Side-chain swaps in an antibody against a Xylariales membrane protein

The target is an integral membrane protein from the fungal order Xylariales, or possibly one domain of it.

Target sequence: MASAGLPATLHLVLVISTTCSLWFAWDQYEFLMIFRKPDLQPQSNKMLSSYFNTFFSRGAPRVVGLLLTSVISCGSILRYSPSTVLRDSAPWYLAGLLCTLGHQIYMPIILPSIRALQGDAKENNVSELTKWLRIHTWRSLTVDIAAWVCCIVATTKYFSHN

Starting antibody Fv: VH: QVQLVQSGAEVKKPGASVKVSCKGSGYTFTDVIMHWVRQAPGQRLEWIGEIIPDQGRTKYNQKFKGRVTLTVDISASTAYMELSSLRSEDTAVYYCAREDFDLFGLTYFDIWGQGTLVTVSS VL: DVVMTQSPLSLPVTPGEPASISCRSSQSLLTLFGRLLLNWYLQKPGQSPQLLIYGASNRASGVPDRFSGSGSGTDFTLKISRVEAEDVGVYYCMQSYKGPWTFGQGTKVEIK

The predicted pose of the binder on its target:
Amino acid sequence: MASAGLPATLHLVLVISTTCSLWFAWDQYEFLMIFRKPDLQPQSNKMLSSYFNTFFSRGAPRVVGLLLTSVISCGSILRYSPSTVLRDSAPWYLAGLLCTLGHQIYMPIILPSIRALQGDAKENNVSELTKWLRIHTWRSLTVDIAAWVCCIVATTKYFSHN
Amino acid sequence: QVQLVQSGAEVKKPGASVKVSCKGSGYTFTDVIMHWVRQAPGQRLEWIGEIIPDQGRTKYNQKFKGRVTLTVDISASTAYMELSSLRSEDTAVYYCAREDFDLFGLTYFDIWGQGTLVTVSS
Amino acid sequence: DVVMTQSPLSLPVTPGEPASISCRSSQSLLTLFGRLLLNWYLQKPGQSPQLLIYGASNRASGVPDRFSGSGSGTDFTLKISRVEAEDVGVYYCMQSYKGPWTFGQGTKVEIK
């Protein structure tokens, strides 16, 4: 093996980071949905602002870190790989990059529910969480899944040629 | 200016082999894929195969697999097509063409060689 | 293999008049980002083919704007708005969607 090099590592990093992003989105949904159970709503409305502030302060750096890793690795593959190496994987890497960047388009849409939860909407905290989860789910099932699928297809095509 | 210059016309007998050269200039030879296409008299153009110069990797049209060999000499910026077990049906003009493409998946031949007539006759 | 079918195979034209050439593929040439992997080449008498249109509708460098391409999925058209004497030759469509790359039969355009 002459050089396993940075290019091979970047392809693995991209697959791992997009997979971790999607898994973390699923974990967020699963554990936050618990607060919406009807028999828990009085307690949820009381505690959710404090919980969400901690959740956001710990989770947001993870989301940003994974997104930056995906953007940098995918962008580096596109910028530094010869086109004879990429061939038909190139449009899939490009689509994956665009979908990953598309994650940020949802930020203005989801920000009002984040602010409401951080500022304590009292008896409306579960309602605000419901809005957050709806936008979170739509983003995850659109751009996040698309980014992951595109990166898997691109990497599969890349390694079938190389 | 980018150009592809091919070797001269050849006359061969059935069963022989022919090797056509294609020298590229005006561009970095290892950056693009070289293709070979032929045109028999009165017939449509027919794709023979491709070679990636820096990897030496080839793909062939199944019609020619087993009879065609594509090679390169990177130091001479020259691609070669060798066709063996020639038949009269192989009489054609043979072209090299380089591939151009973009990140959105478009691919096409942007520059062609002048062509090399190969005549197979008894 | 993807079969490419051109019509007409012979097209006598009067200079200054429009011309239209059709190409049909046996399967869709549509790819990611809405690209159509259909290309048009002109082979002038005694010359090698030269690129006219790539991606169904994009003119190659140096190609006059009287040439235009269009199409969808499996049906493609090359149009010449005003044919000139220098436009004579054989026009080929080619698909670059799936190997082996295949060409149409050619359309011979000549002045009548």

The site combines helical target residues, including L78, S83 to L86 and A90 to W92, with loop residues P82, R87, D88, H161 and N162. Antibody residues are marked heavy or light, and numbering runs sequentially along each chain. All structures and outcomes here are computed, and none has been tested by experiment. Each variant is made from the running best, initially the starting antibody, and compared with it.

1. Are heavy I33W and E50D expected to increase affinity? No, a large decrease is expected. Heavy I33 in CDR-H1 rests against target T84 and R87, and heavy E50 in CDR-H2 forms a salt bridge with that arginine. With a bulkier side chain and a shorter acid, the antibody cannot be placed reliably, and both swaps are dropped.

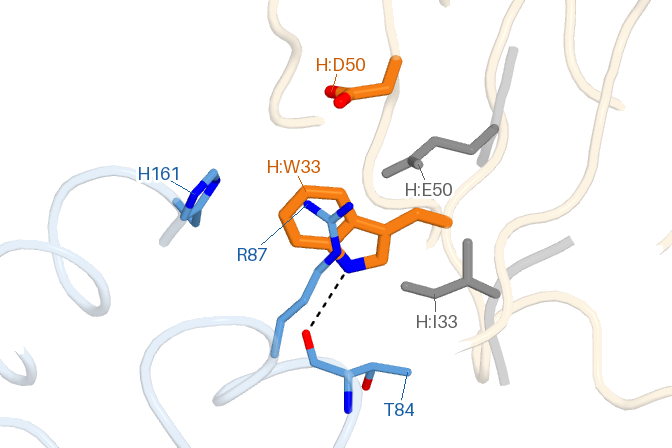
Heavy I33W and E50D near target T84, R87 and H161, with old side chains gray, new ones orange and target residues blue. Here and below, any dashes link polar atoms that lie close in one sampled model; a bond that most other predictions lack is treated as absent in the text.

2. Before heavy I33W alone goes on an order sheet, does it hurt binding? Yes, predicted binding suffers badly. Even with heavy E50 intact, no dependable binding arrangement emerges. Tryptophan's double ring probably fits poorly beside target T84 and R87, and isoleucine stays.

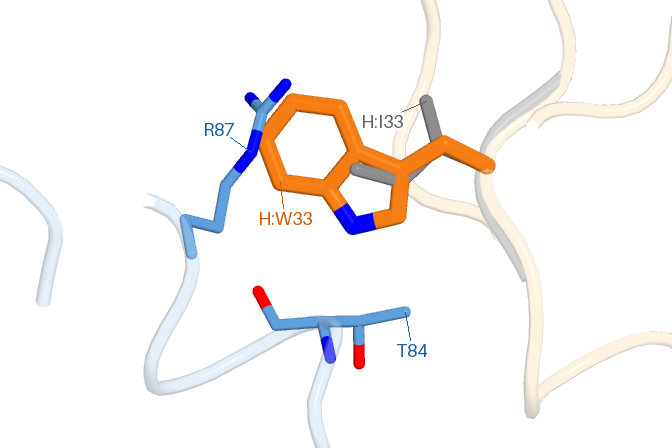
Heavy I33W laid onto the earlier design's pose, with target T84 and R87.

3. Does heavy T107K push affinity up or down? Up, by prediction, giving a new running best. This CDR-H3 threonine has no lasting contact, whereas lysine forms a salt bridge with target D88, apparently outweighing repulsion from nearby target R87. Heavy I52 gains packing with target T84, and heavy F101 with target L86 and A90, although light L32 and F33 give up some of theirs.

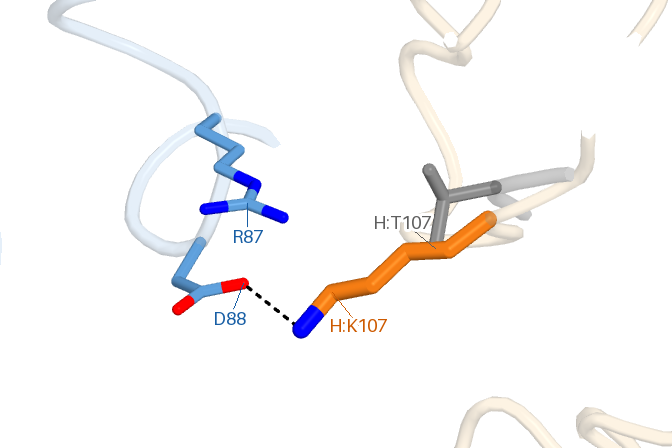
Heavy T107K with target R87 and D88.

4. Would heavy F101T with light F33V count as affinity maturation? No, the pair severely erodes modelled affinity and is discarded. Heavy F101 covers target S83, L86 and A90, while light F33 in CDR-L1 covers target P91, W92 and A95. The smaller residues yield no trustworthy complex, plausibly because too much hydrophobic surface is lost.

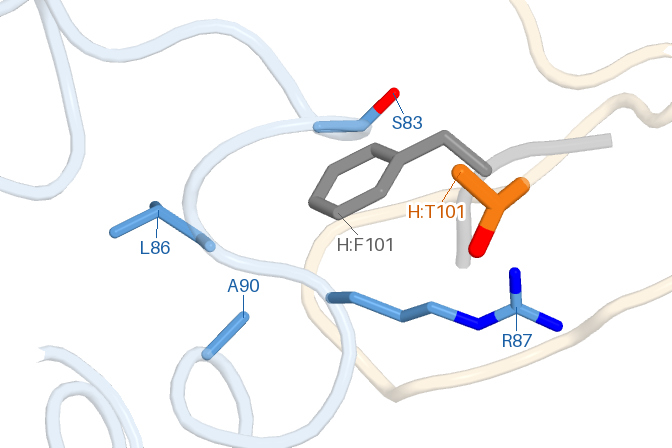
Heavy F101T with target S83, L86, R87 and A90.

5. Is binding preserved, improved or reduced after heavy K59Q? Reduced, in the prediction, so lysine stays. Glutamine removes a positive charge near target R87 but finds no stable partner. Elsewhere, heavy F101 loses target L86, heavy L103 loses target L94, and light-chain packing shifts. These changes may cost more than relieving the repulsion saves.

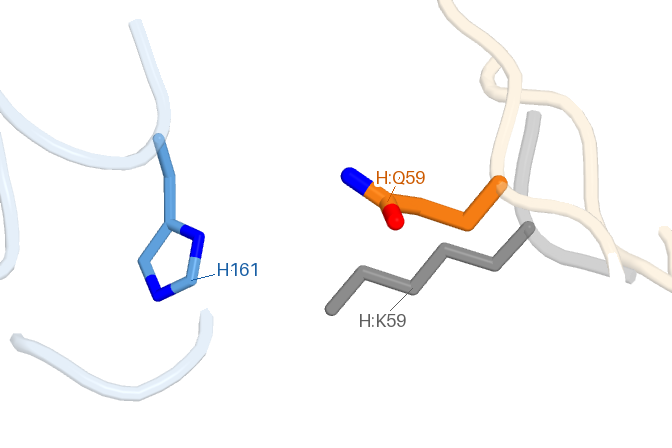
Heavy K59Q with target H161.

6. Should we expect heavy G105N to increase affinity? No, a decrease is expected, and glycine remains. Glycine only grazes target P91; asparagine packs against it, while heavy R57 gains contacts with target S160 and H161. The added contacts do not explain the loss, though CDR-H3 may need glycine's flexibility.

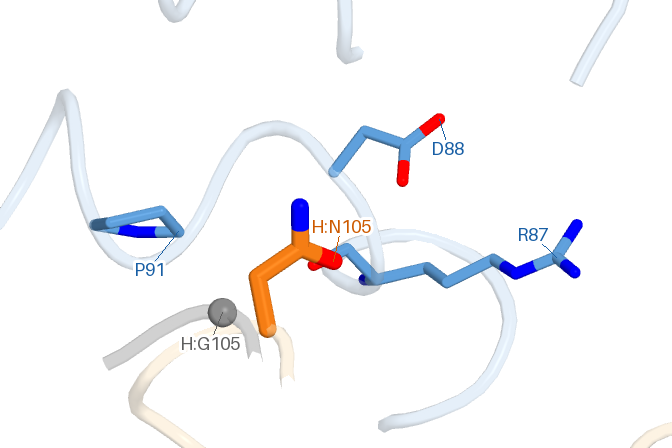
Heavy G105N with target R87, D88 and P91.

7. Do heavy E50P and R57G hurt binding? Yes, computed binding suffers greatly, and neither is kept. Proline removes the salt bridge to target R87, while glycine replaces an arginine that merely brushes target H161 and N162. Either could also disturb the shape of CDR-H2, and the antibody's placement becomes uncertain.

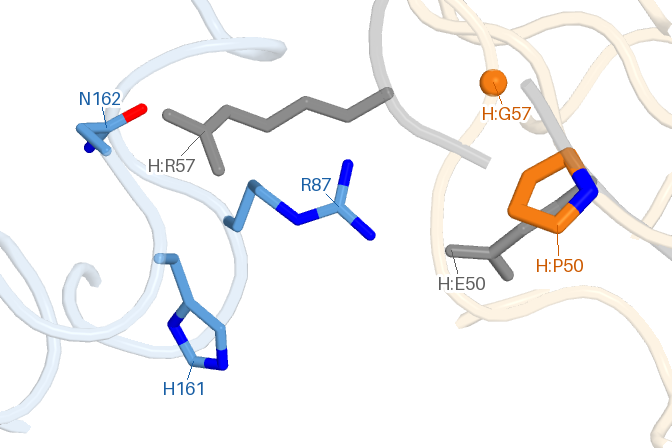
Heavy E50P and R57G with target R87, H161 and N162.

8. Which way do heavy Q55N and R57S push affinity? Sharply down, by prediction, so both are dropped. Glancing contacts give way to hydrogen bonds, from heavy N55 to target N162 and from heavy S57 to the backbone of target H161. Heavy F101 loses target L86, but the contacts hardly explain so large a fall.

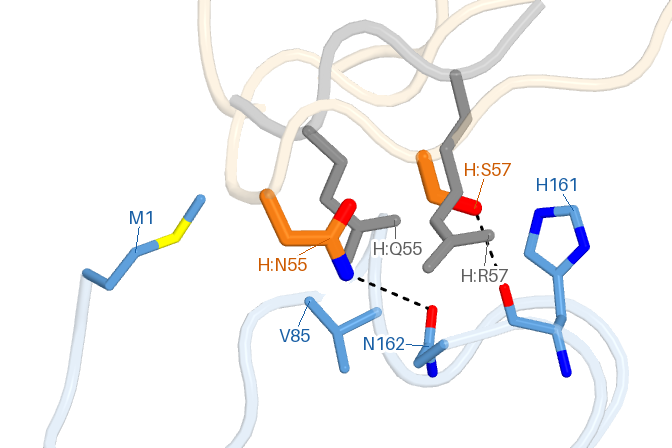
Heavy Q55N and R57S with target V85, H161 and N162.

9. Would heavy H35D with L103Y mature affinity? No, predicted affinity erodes steeply, and the running best stands. Heavy H35 lies at the edge of target R87, and heavy L103 rests on target L94. The variant has no reliable bound structure to inspect, though an acid at the usually buried position 35 may be costly.

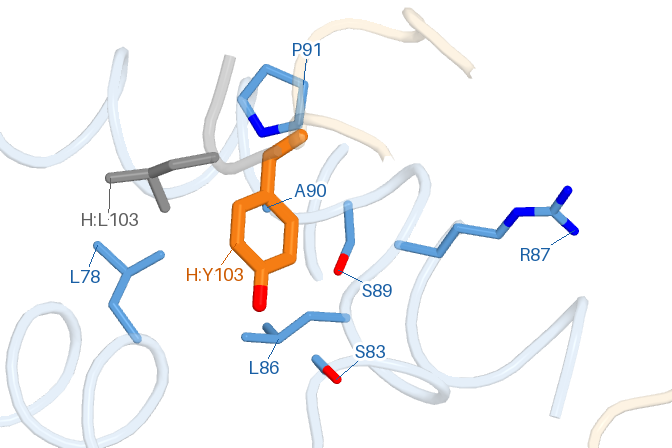
Heavy L103Y laid onto the earlier design's pose, with target L78, L86 and A90.

10. Is binding preserved, improved or reduced after heavy L103Y with light L32F? Improved, as modelled, and both carry forward. Heavy Y103 trades target L94 for packing against target L78 and a hydrogen bond to its backbone. Light F32 keeps leucine's contact with target W92, now between aromatic residues, and heavy R57 settles against target H161. Either swap could supply the gain.

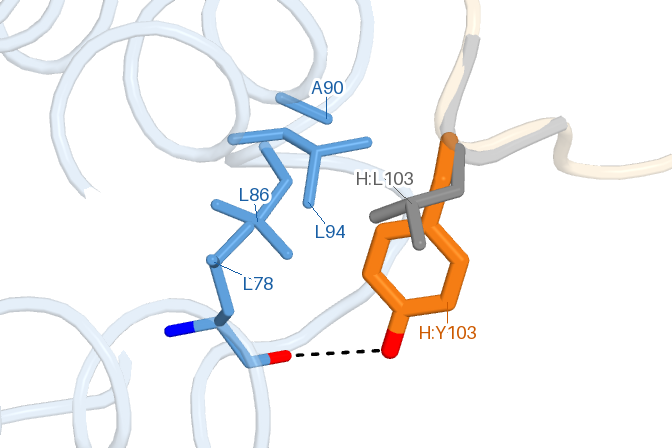
Heavy L103Y with target L78, L86, A90 and L94.

11. Is heavy R57K expected to increase affinity? No, essentially no change is expected, and arginine stays. Both long, positive side chains lie against target H161, which suggests that this contact does not need arginine's guanidinium group.

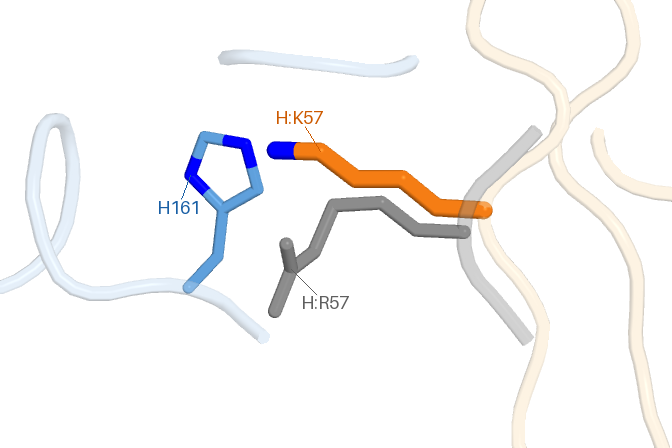
Heavy R57K with target H161.

12. Before we order heavy I52D with D54Y, does the pair hurt binding? No, it is predicted to help, and joins the running best. Heavy D52 retains isoleucine's packing against target T84 and adds a hydrogen bond. Heavy Y54 replaces an unengaged aspartate and covers target P82 and V85, while heavy Q55 also closes on that valine. Both swaps seem chemically suited, but their contributions are not separated.

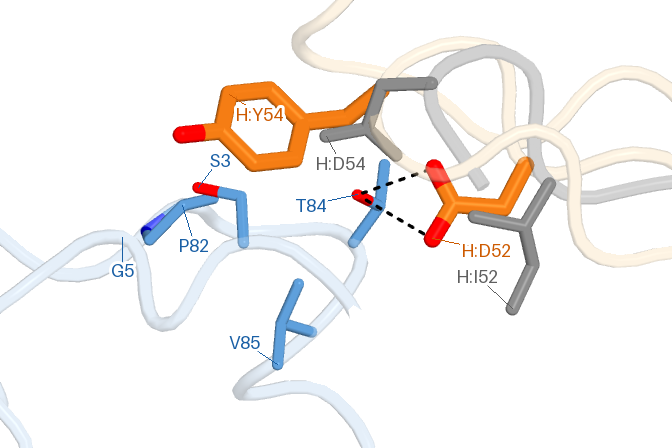
Heavy I52D and D54Y with target P82, T84 and V85.

13. Does heavy I33Y move affinity up or down? Neither, it seems from the prediction, so isoleucine remains. Tyrosine lies against target T84 and R87 just as isoleucine does. Its single ring is apparently tolerated, unlike tryptophan's larger one in the starting antibody.

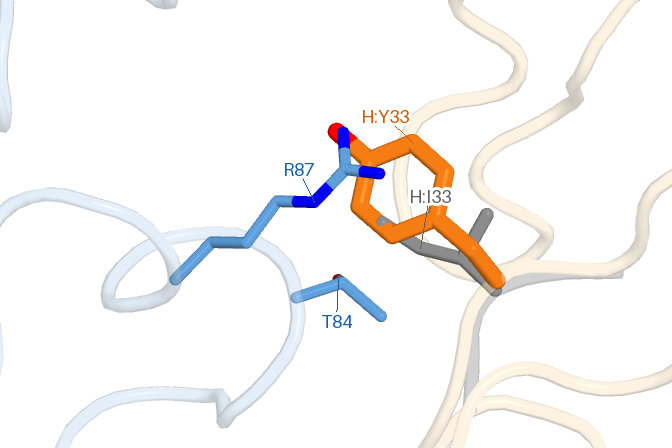
Heavy I33Y with target T84 and R87.

14. Would heavy Q55N with K107T be an affinity-maturing change? No, modelled affinity erodes greatly, and both are rejected. The shorter heavy N55 scarcely reaches target V85, heavy T107 forfeits the salt bridge to target D88, and heavy F101 loses target L86 and A90. Variant 3 suggests that losing lysine matters, though asparagine may contribute too.

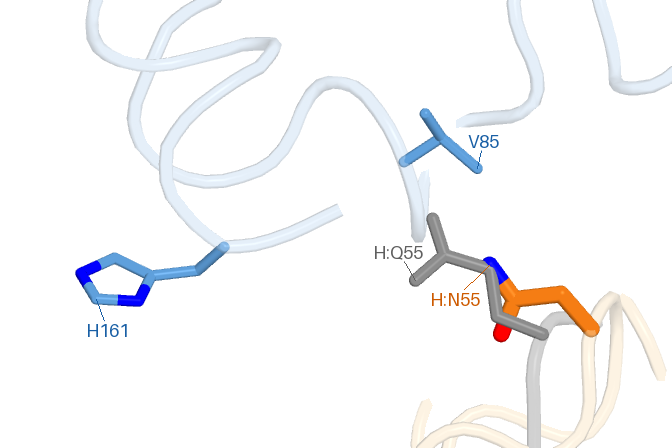
Heavy Q55N with target V85 and H161.

15. Is binding preserved, improved or reduced after heavy V32Q and Y103L? Preserved, by prediction, and the running best is unchanged. Heavy position 32 only skims target T84 either way, while heavy L103 leaves target L78 and returns to target L94. One hydrophobic contact may be standing in for another.

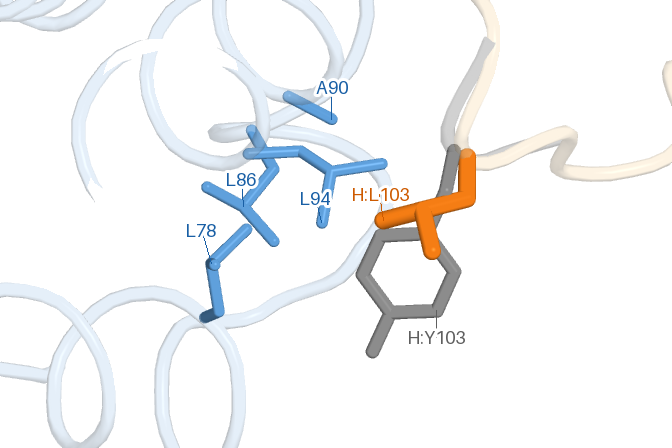
Heavy Y103L with target L78, L86, A90 and L94.

16. Are heavy H35Y and Q55E expected to increase affinity? No, a decrease is expected, and neither is kept. Heavy Y35 turns a faint contact with target R87 into a hydrogen bond, and heavy E55 keeps target V85 while hydrogen bonding to target H161. However, heavy E50 loses its salt bridge and heavy Y54 loses target V85, probably a poor exchange.

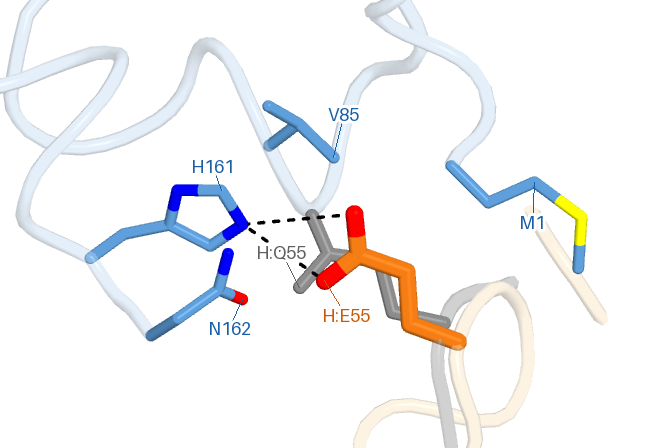
Heavy Q55E with target V85, H161 and N162.

The best design overall is variant 12, carrying heavy I52D, D54Y, L103Y and T107K with light L32F. Its interface is modelled with confidence, and its predicted binding is far better than the starting antibody's.

Final sequence: VH: QVQLVQSGAEVKKPGASVKVSCKGSGYTFTDVIMHWVRQAPGQRLEWIGEIDPYQGRTKYNQKFKGRVTLTVDISASTAYMELSSLRSEDTAVYYCAREDFDYFGLKYFDIWGQGTLVTVSS VL: DVVMTQSPLSLPVTPGEPASISCRSSQSLLTFFGRLLLNWYLQKPGQSPQLLIYGASNRASGVPDRFSGSGSGTDFTLKISRVEAEDVGVYYCMQSYKGPWTFGQGTKVEIK

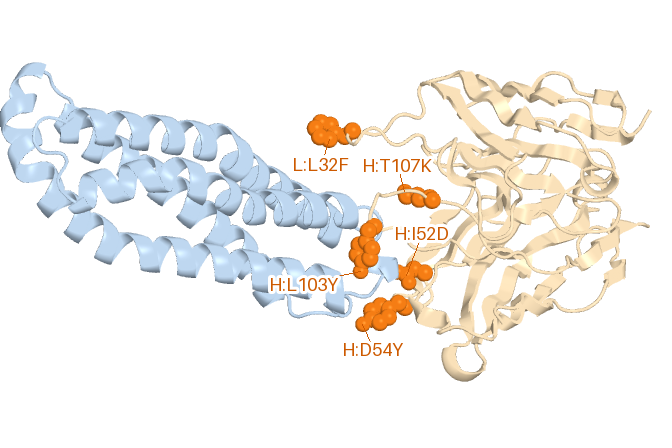
The whole final complex, with the target pale blue, the antibody pale orange and side chains that differ from the start as orange spheres.

What does this target want from a binder? The predictions favor complementary charges at its loop: acids at heavy 50 and 99 for target R87, and lysine at heavy 107 for target D88. They favor aromatic cover on the helical surface, from heavy F101 and F104 and light F32 and F33. In CDR-H2 they favor, as a pair, a hydrogen-bonding side chain at heavy 52 for target T84 and a ring at heavy 54 for target P82 and V85.

The predictions tolerate isoleucine or tyrosine at heavy 33, arginine or lysine at heavy 57, and apparently leucine or tyrosine at heavy 103. They disfavor heavy I33W, K59Q and G105N, shrinking heavy F101 and light F33 together, and the tested pairs that alter heavy H35, E50 or Q55. An added hydrogen bond or a removed repulsion is best judged by what happens to the rest of the interface.